# Designing a minibinder for a Paenibacillus HTH LytTR-type domain-containing protein

Target sequence: MEELIQMQYLTVSRDIEGESGIVNLRVHDILFMEFSIPADRVVVHTMEEQFYMNGTLKYWSGMLNTSGYTFRNVDRNLVNVDRIMLIDSVYKKAYFEPEIHKGSKCCTMAFKRYNKIKEELLAYNPGILIV

Starting binder: GVSLKEIRDFAGELLDVVQELVAKGLSAEPLEQMYKEQGASFTKEERQIHLSAIELYKTDPNAAIEMNKLLIAAKTEQEALEVIEEYRILAGLN

Predicted structure:
């Protein structure tokens, strides 16, 4: 039962018009989601790709959090807290991998809300490294 | 609008960054980048504090620490505004 909940999928597309076909994306593989005004779509980021789907971040936050996942608003991003590995305390950025390079995906934490956001994230995922 | 609590909270967050930069031996570049990325969302007073921290850090990081501590210790809006002005002068801003 619990294992089946952890294997849930979202239906997404690799392009904004949906012409590339259906992709079933594991929720666990999602790093974060953001809304793109130019695309008029939610952009879903994984480690190496991005995908597109309809809806709002508020809608997806409600659905994901009631389905057993922990997604939290980090400024304009809806972030999978279980996937955060590192927080850079100097630049105020959350990263999803242990070794940061120029292309590493990240979510910026607002300067004025940094300590509050950091404390909330650590409460849910105490394994996050603060550097 | 000037809010004493907002000024003190902002100065506290900024102090944490300045102290981390000193501890790691880093330049003012992270402060500059944060201003570029987020400065539009700051109040007028917060922008002036941040710009002052950038410039004063380049010449006297310990003075930047002390000015942020004075902002945190301010007990009235008027006192906070006076510290902001002193900070600007020490930073060499117009």
């Amino acid at each position: 039962m619990e294992e089946l909940i952890q294997m849930q999928y979202l239906t997404v597309s690799r392009d904004i018009e949906g012409e590339s076909g259906i992709v079933n994306l594991r929720v666990h593989d999602i790093l974060f989601m953001e809304f793109s005004i130019p695309a008029d779509r939610v952009v879903v980021h994984t480690m190496e790709e991005q995908f597109y789907m309809n809806g709002t971040l508020k809608y997806w936050s409600g659905m994901l959090n009631t389905s057993g996942y922990t997604f939290r608003n980090v400024d304009r991003n809806l972030v999978n807290v279980d996937r955060i590995m590192l927080i850079d305390s100097v630049y105020k950025k959350a990263y999803f991998e242990p070794e940061i390079h120029k292309g590493s995906k990240c979510c910026t934490m607002a300067f004025k809300r940094y300590n509050k956001i950091k404390e909330e994230l650590l409460a849910y995922n105490p394994g996050i490294l603060i550097v | 609008g000037v809010s004493l609590k907002e000024i003190r909270d902002f100065a506290g967050e900024l102090l944490d960054v300045v102290q981390e930069l000193v501890a790691k031996g880093l330049s003012a570049e992270p402060l500059e980048q944060m201003y570029k990325e987020q400065g539009a969302s700051f109040t007028k007073e917060e922008r002036q504090i941040h710009l002052s921290a950038i410039e004063l850090y380049k010449t006297d990081p310990n003075a930047a620490i002390e000015m942020n501590k004075l902002l945190i210790a301010a007990k009235t809006e008027q006192e906070a505004l006076e510290v902001i002005e002193e900070y600007r002068i020490l930073a060499g801003l117009n």

Every structure here is predicted, and every binding outcome is computed from those structures rather than measured.

## Q33E and Q38H

Problem: In the starting binder, the first parent, Gln33 rests against target Tyr91. Binder Gln38 hydrogen-bonds to the target backbone at Met109 and Phe111 and touches Ala110 and Phe111. What is the likely effect of Q33E with Q38H?

Solution: Likely a loss in binding, so the parent stays. The mutant has no reliable placement on the target. Histidine may be unable to reproduce glutamine's hydrogen bonds, though either mutation could be responsible.

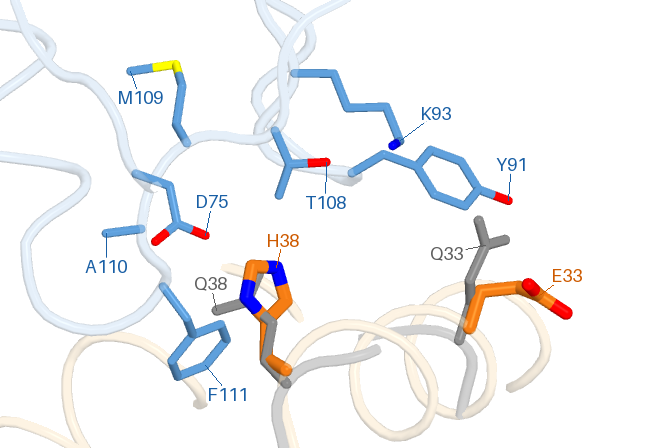
Q38H and Q33E (old side chains gray, new orange) with target Asp75, Tyr91, Lys93 and Thr108 to Phe111 (blue). These views use one predicted model apiece and draw its polar contacts as dashes; the text follows the consensus of the predictions, so the two can differ.

## E37M and Q38H

Problem: Binder Glu37 forms a salt bridge with target Lys93, beside binder Gln38 and its backbone bonds. Does E37M with Q38H give the target a stronger partner?

Solution: No, a far weaker one is predicted, again with no dependable pose. Methionine cannot form the salt bridge, which may compound any cost of replacing the glutamine.

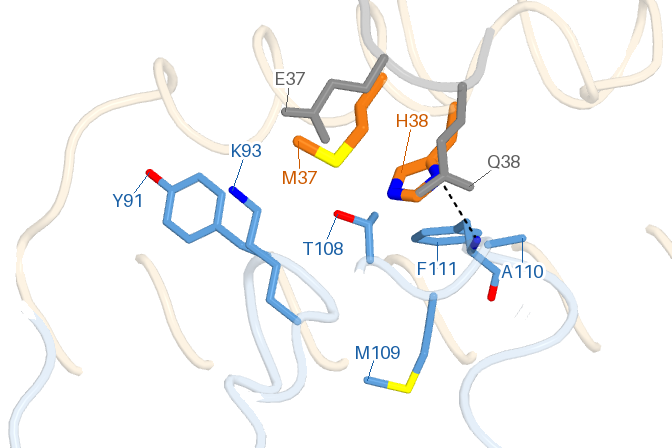
Q38H and E37M with target Tyr91, Lys93 and Thr108 to Phe111.

## K24I and E46D

Problem: Binder Lys24 grazes target Ser89, Val90 and Val131, while binder Glu46 lies against target Lys112 in a salt bridge. Do K24I and E46D diminish binding?

Solution: Yes, predicted binding falls sharply, and the pose becomes uncertain. Aspartate keeps the charge but may be too short for the bridge; losing the lysine could also matter.

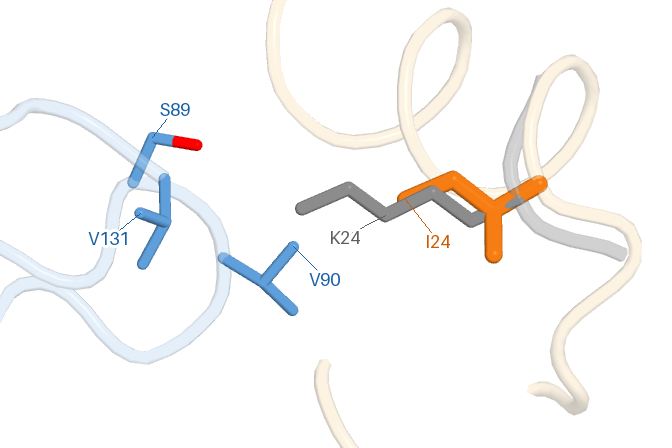
K24I, overlaid on the parent's pose, with target Ser89, Val90 and Val131.

## M34I

Problem: Met34, in the binder's second helix, contacts target Phe111. What is M34I likely to do?

Solution: A large gain in binding is predicted, and this mutant becomes the parent. Ile34 still meets the ring, while binder Glu29 now packs against target Tyr91 and binder Gln38 against target Thr108. Being less flexible than methionine, isoleucine may seat this helix more firmly.

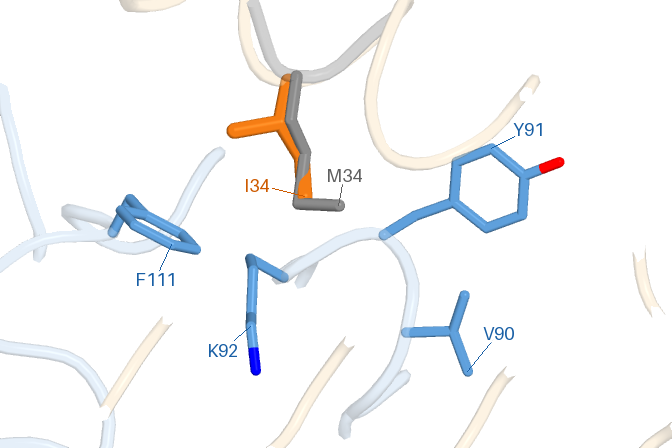
M34I with target Val90, Tyr91, Lys92 and Phe111.

## I34V and E37L

Problem: Binder Ile34 touches target Phe111, and binder Glu37 pairs with target Lys93. Do I34V and E37L make a stronger partner than the parent?

Solution: No, a much weaker one is predicted. Val34 still reaches the ring, but Leu37 finds no lasting contact. Binder Asp16 loses a hydrogen bond to target Asn115, and the packing gained with M34I disappears. Both the smaller side chain and the missing salt bridge may contribute.

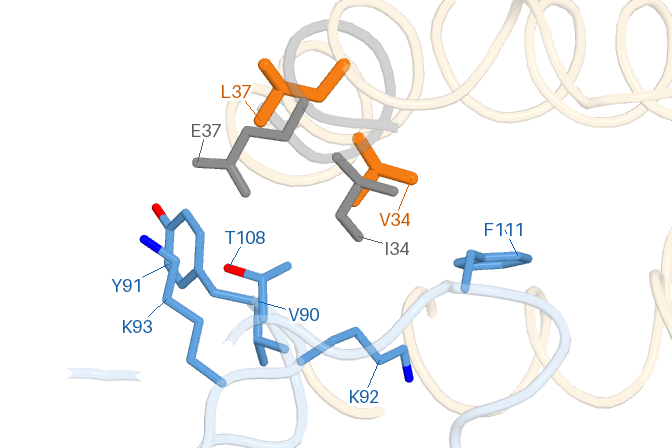
I34V and E37L with target Val90 to Lys93, Thr108 and Phe111.

## L21D

Problem: Leu21, in the binder's first helix, only brushes target Val90. Is binding diminished in the L21D mutant?

Solution: Yes, modelled binding drops greatly. Asp21 hydrogen-bonds to target Tyr91, but the binder shifts. Its Glu13 trades bonds to target Asn115 for a salt bridge with target Lys92, and its Phe10 leaves target Lys112. A charge at this nonpolar position apparently favors a poorer arrangement, despite the new contacts.

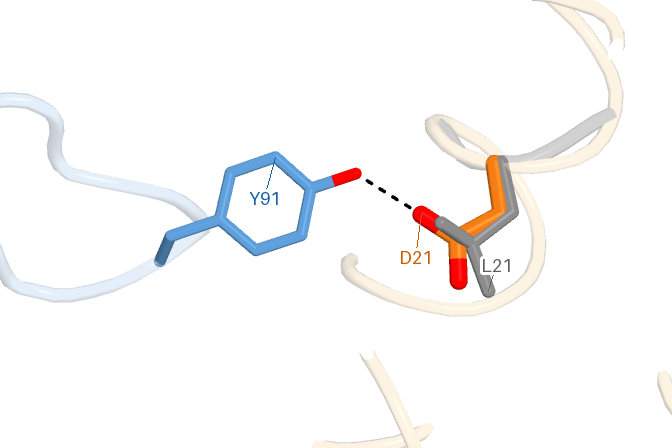
L21D with target Tyr91, the parent overlaid on the new pose.

## E77A

Problem: Glu77, in the binder's fifth helix, makes no consistent contact with the target. What effect should E77A have?

Solution: Likely a loss in binding. Ala77 does not engage the target either, so the contacts leave this result unexplained.

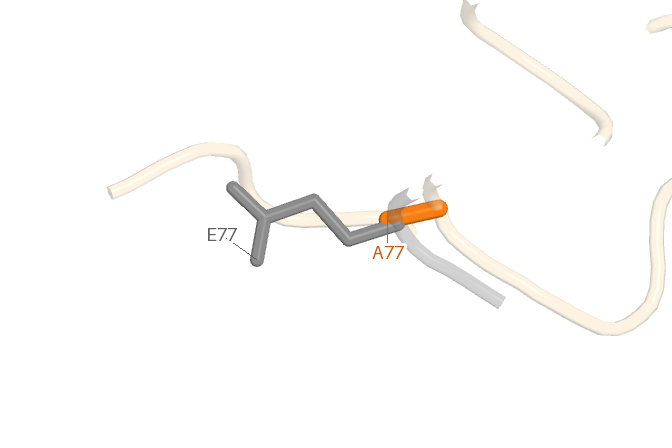
E77A, with no target residue near enough to draw.

## S41D

Problem: Ser41, at the end of the binder's second helix, lightly touches target Lys112. Does S41D yield a stronger partner?

Solution: No, the prediction is a far weaker one. Asp41 only skims the lysine, forming no salt bridge, and binder Glu29 and Gln38 lose their packing against target Tyr91 and Thr108, respectively. Aspartate may disturb how the helix sits.

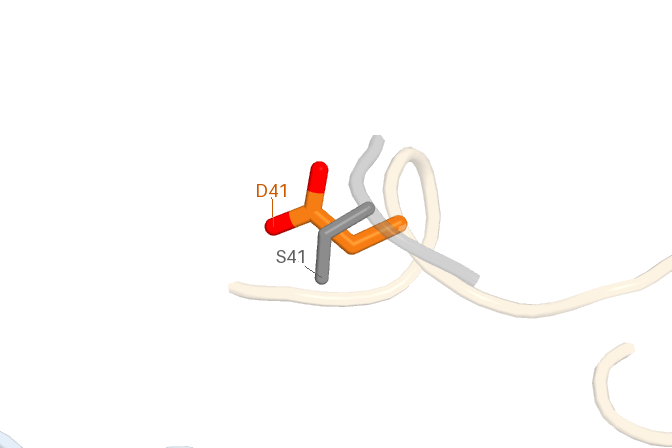
S41D, with no target residue close enough to show.

## F10V and E20K

Problem: In the binder's first helix, Phe10 lies against target Phe111 and Lys112, and Glu20 against target Val90. Is binding diminished by F10V with E20K?

Solution: Yes, severely, in the prediction. Lys20 keeps its packing and hydrogen-bonds to target Ser89, but Val10 no longer reaches target Phe111. New salt bridges form elsewhere, while hydrogen bonds to target Asn115 vanish. Lost aromatic packing is a plausible cause, though this pair does not isolate it.

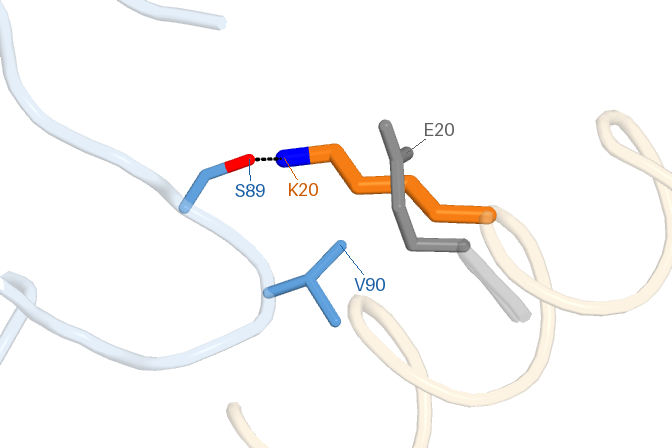
E20K with target Ser89 and Val90.

## L14D and Q38I

Problem: Binder Leu14 and Gln38 both contact target Phe111, and Gln38 also bonds to the target backbone there. What is the likely result of L14D with Q38I?

Solution: Likely a large loss in binding, with no trustworthy pose. Aspartate would put a charge against a nonpolar ring, and isoleucine's side chain cannot hydrogen-bond. Either could undermine the site.

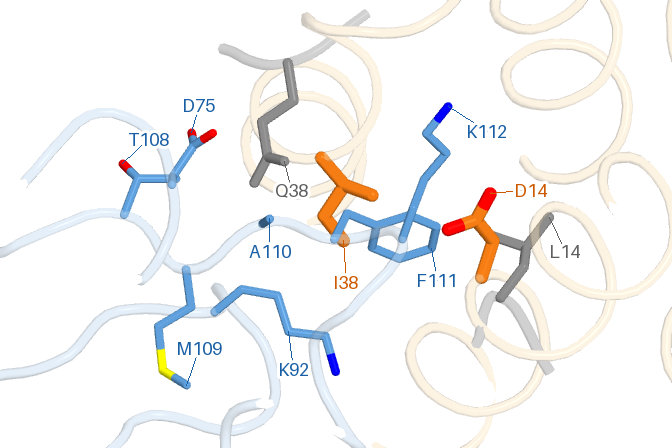
Q38I and L14D, overlaid on the parent's pose, with target Asp75, Lys92 and Thr108 to Lys112.

## F42N

Problem: Phe42, in a binder loop, leans on target Phe111 and Lys112. Does F42N offer the target a stronger partner?

Solution: No, a far weaker one is expected. Asn42 hydrogen-bonds to target Lys112 but gives up the ring's packing, and binder Glu13 loses its bond to the backbone of target Asn115. An exposed hydrogen bond, competing with water, probably cannot repay the lost nonpolar surface.

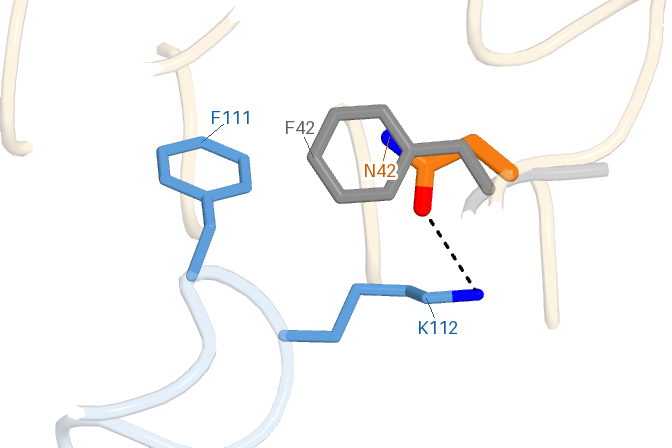
F42N with target Phe111 and Lys112.

## V17S and F42Y

Problem: Val17, in the binder's first helix, has only glancing contact with target Val90, Lys92 and Phe111. Binder Phe42 rests on target Phe111 and Lys112. Do V17S and F42Y diminish binding?

Solution: No, predicted binding is enhanced, and both mutations join M34I in the parent. Ser17 hydrogen-bonds to target Lys92 and packs against target Phe111, which Tyr42 just grazes. Binder Glu20, Lys24 and Ile34 gain packing with target Ser89, Val90 and Tyr91, respectively. The small serine may let the helix settle closer, but neither mutation is tested alone.

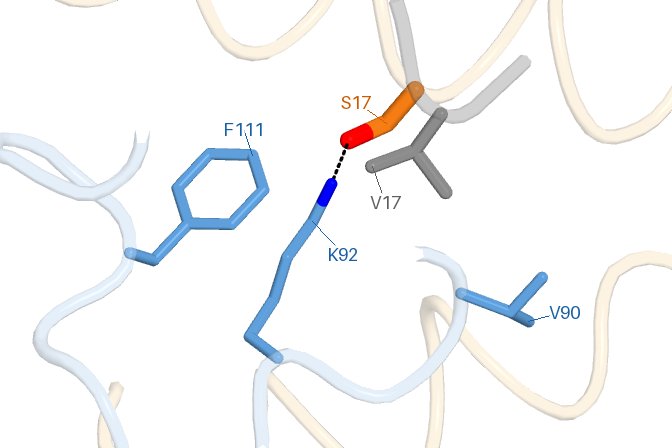
V17S with target Val90, Lys92 and Phe111.

## F10D and E20P

Problem: Binder Phe10 contacts target Phe111 and Lys112. Binder Glu20 touches target Ser89 and Val90, hydrogen-bonding to the serine. What are F10D and E20P likely to do?

Solution: A large loss in binding is likely. Asp10 makes only faint contact, Pro20 makes none that lasts, and binder Glu13 and Lys24 also lose contacts. Removing the ring probably costs packing, while proline, lacking a backbone amide hydrogen, may distort the helix.

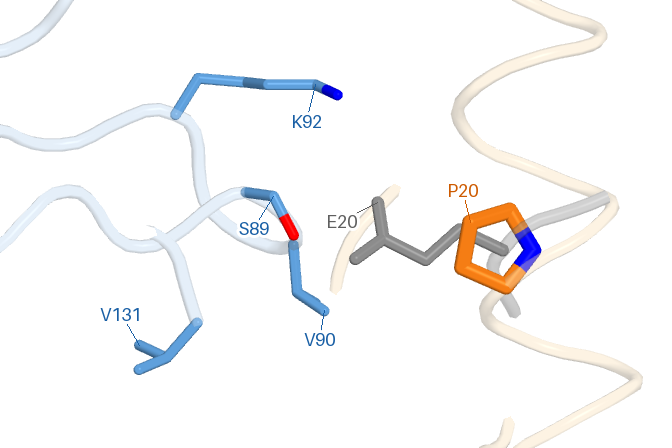
E20P with target Ser89, Val90, Lys92 and Val131.

## L14Y

Problem: Leu14, in the binder's first helix, sits against target Phe111. Is the L14Y mutant a stronger partner than the parent?

Solution: No, it is predicted to be much weaker. Tyr14 still meets the ring, but binder His50 no longer does, and packing against target Tyr114 and Thr108 is lost. Tyrosine seems too bulky for this space.

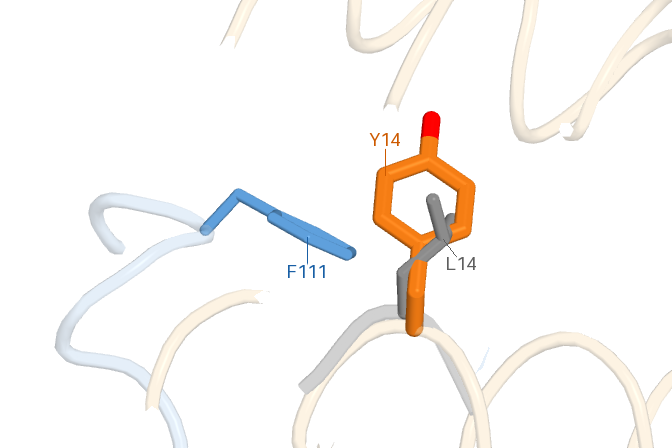
L14Y with target Phe111.

## E20K

Problem: Binder Glu20 hydrogen-bonds to target Ser89 and lies along it and target Val90. Does E20K alone diminish binding?

Solution: No, predicted binding is about the same, and the parent stays. Lys20 keeps the packing, though it loses the hydrogen bond and nears the like charge of target Lys92. Packing appears to matter more than charge here. This points toward F10V in the earlier pair, although that parent differs.

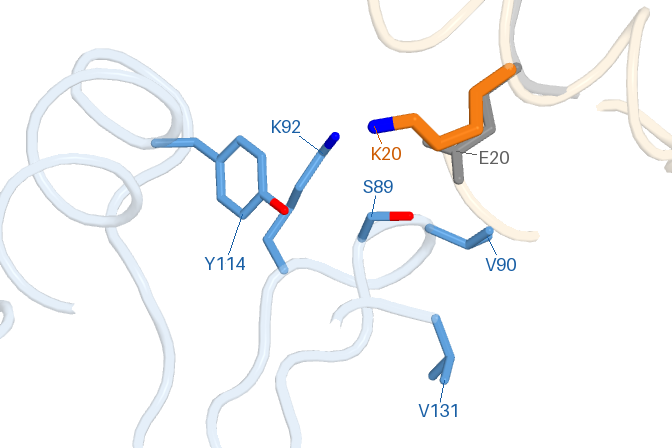
E20K with target Ser89, Val90, Lys92, Tyr114 and Val131.

## Q38V

Problem: Binder Gln38 touches target Thr108, Ala110 and Phe111 and bonds to the backbone of that loop. What is the likely effect of Q38V?

Solution: Likely a loss in binding. Val38 scarcely reaches target Asp75, Thr108 and Phe111, and binder His50 leaves the ring, although binder Glu37 gains a hydrogen bond to target Thr108. As the histidine and isoleucine mutants also suggest, the loop seems to need glutamine's reach and amide group.

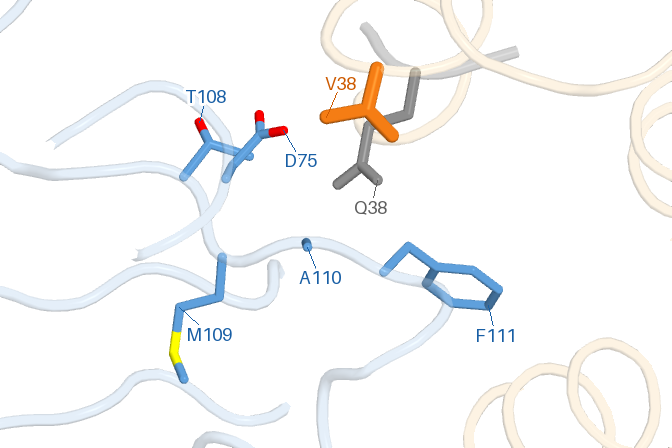
Q38V with target Asp75 and Thr108 to Phe111.

## L14G and E29L

Problem: Binder Leu14 contacts target Phe111, while binder Glu29 packs against and hydrogen-bonds to target Tyr91. Do L14G and E29L produce a stronger partner?

Solution: No, a far weaker one in the model. Neither new residue holds a target contact, and the binder moves. Glycine probably leaves a gap and loosens the helix, while leucine cannot supply the hydrogen bond; their effects cannot be separated.

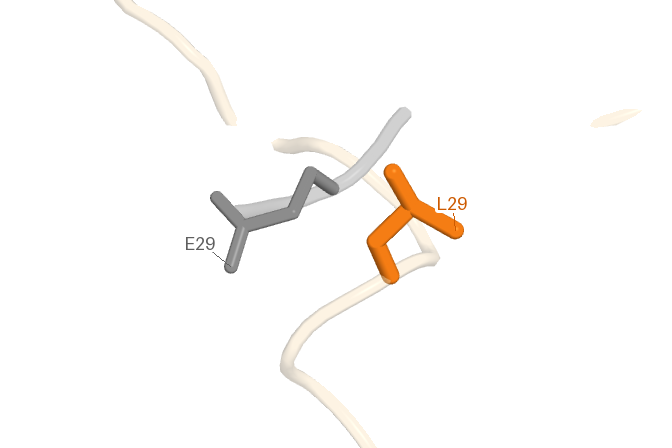
E29L, with the parent overlaid on the new pose and no target residue near enough to draw.

## A73N

Problem: Ala73, in the binder's fourth helix, has no persistent target contact. Is binding diminished in the A73N mutant?

Solution: No, predicted binding is essentially unchanged, and the parent is kept. Asn73 also stays off the interface, which probably explains the tolerance.

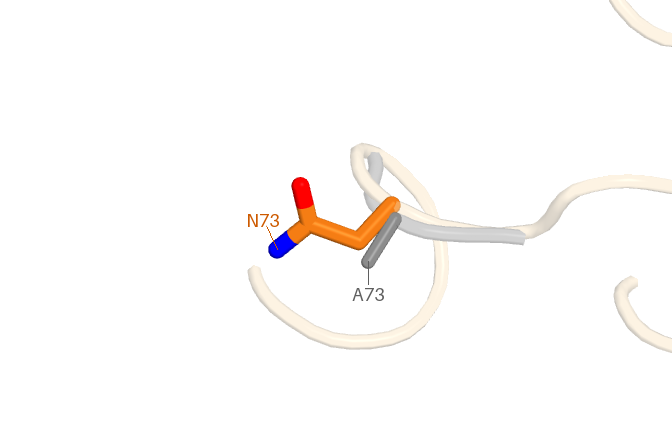
A73N, with no target residue in range.

## M34I, V17S and F42Y: what the target favors

The best design overall carries these three mutations and is predicted to bind far better than the start, with a confidently modelled interface.

Final sequence: GVSLKEIRDFAGELLDSVQELVAKGLSAEPLEQIYKEQGASYTKEERQIHLSAIELYKTDPNAAIEMNKLLIAAKTEQEALEVIEEYRILAGLN

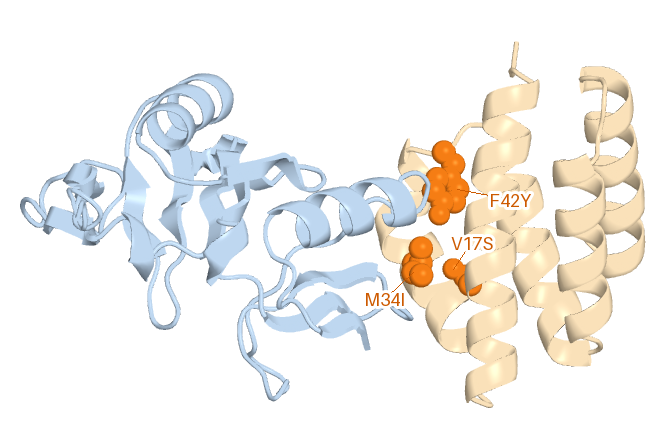
The final complex, with the target pale blue, the binder pale orange and side chains that differ from the start as orange spheres.

The predictions favor close packing around target Phe111, supplied by binder Phe10, Leu14 and Ile34 with help from His50. Shape matters: isoleucine outperforms methionine at 34, and leucine outperforms tyrosine at 14. An aromatic residue suits binder position 42, and a small polar one suits 17, at least alongside Tyr42.

Around this core, the favored designs keep well-placed polar groups. Binder Gln38 bonds to the target backbone, binder Glu13 and Asp16 bond to target Asn115, and binder Glu37 and Glu46 pair with target Lys93 and Lys112. The binder's Glu20, Lys24, Leu26, Glu29, Pro30 and Gln33 cover target Val90 and Tyr91, with position 20 accepting a long side chain of either charge.

The predictions argue against replacing binder Gln38, against shrinking or charging binder positions 10 and 14, and against aspartate at 21 or 41. They also discourage trading established packing for a new hydrogen bond.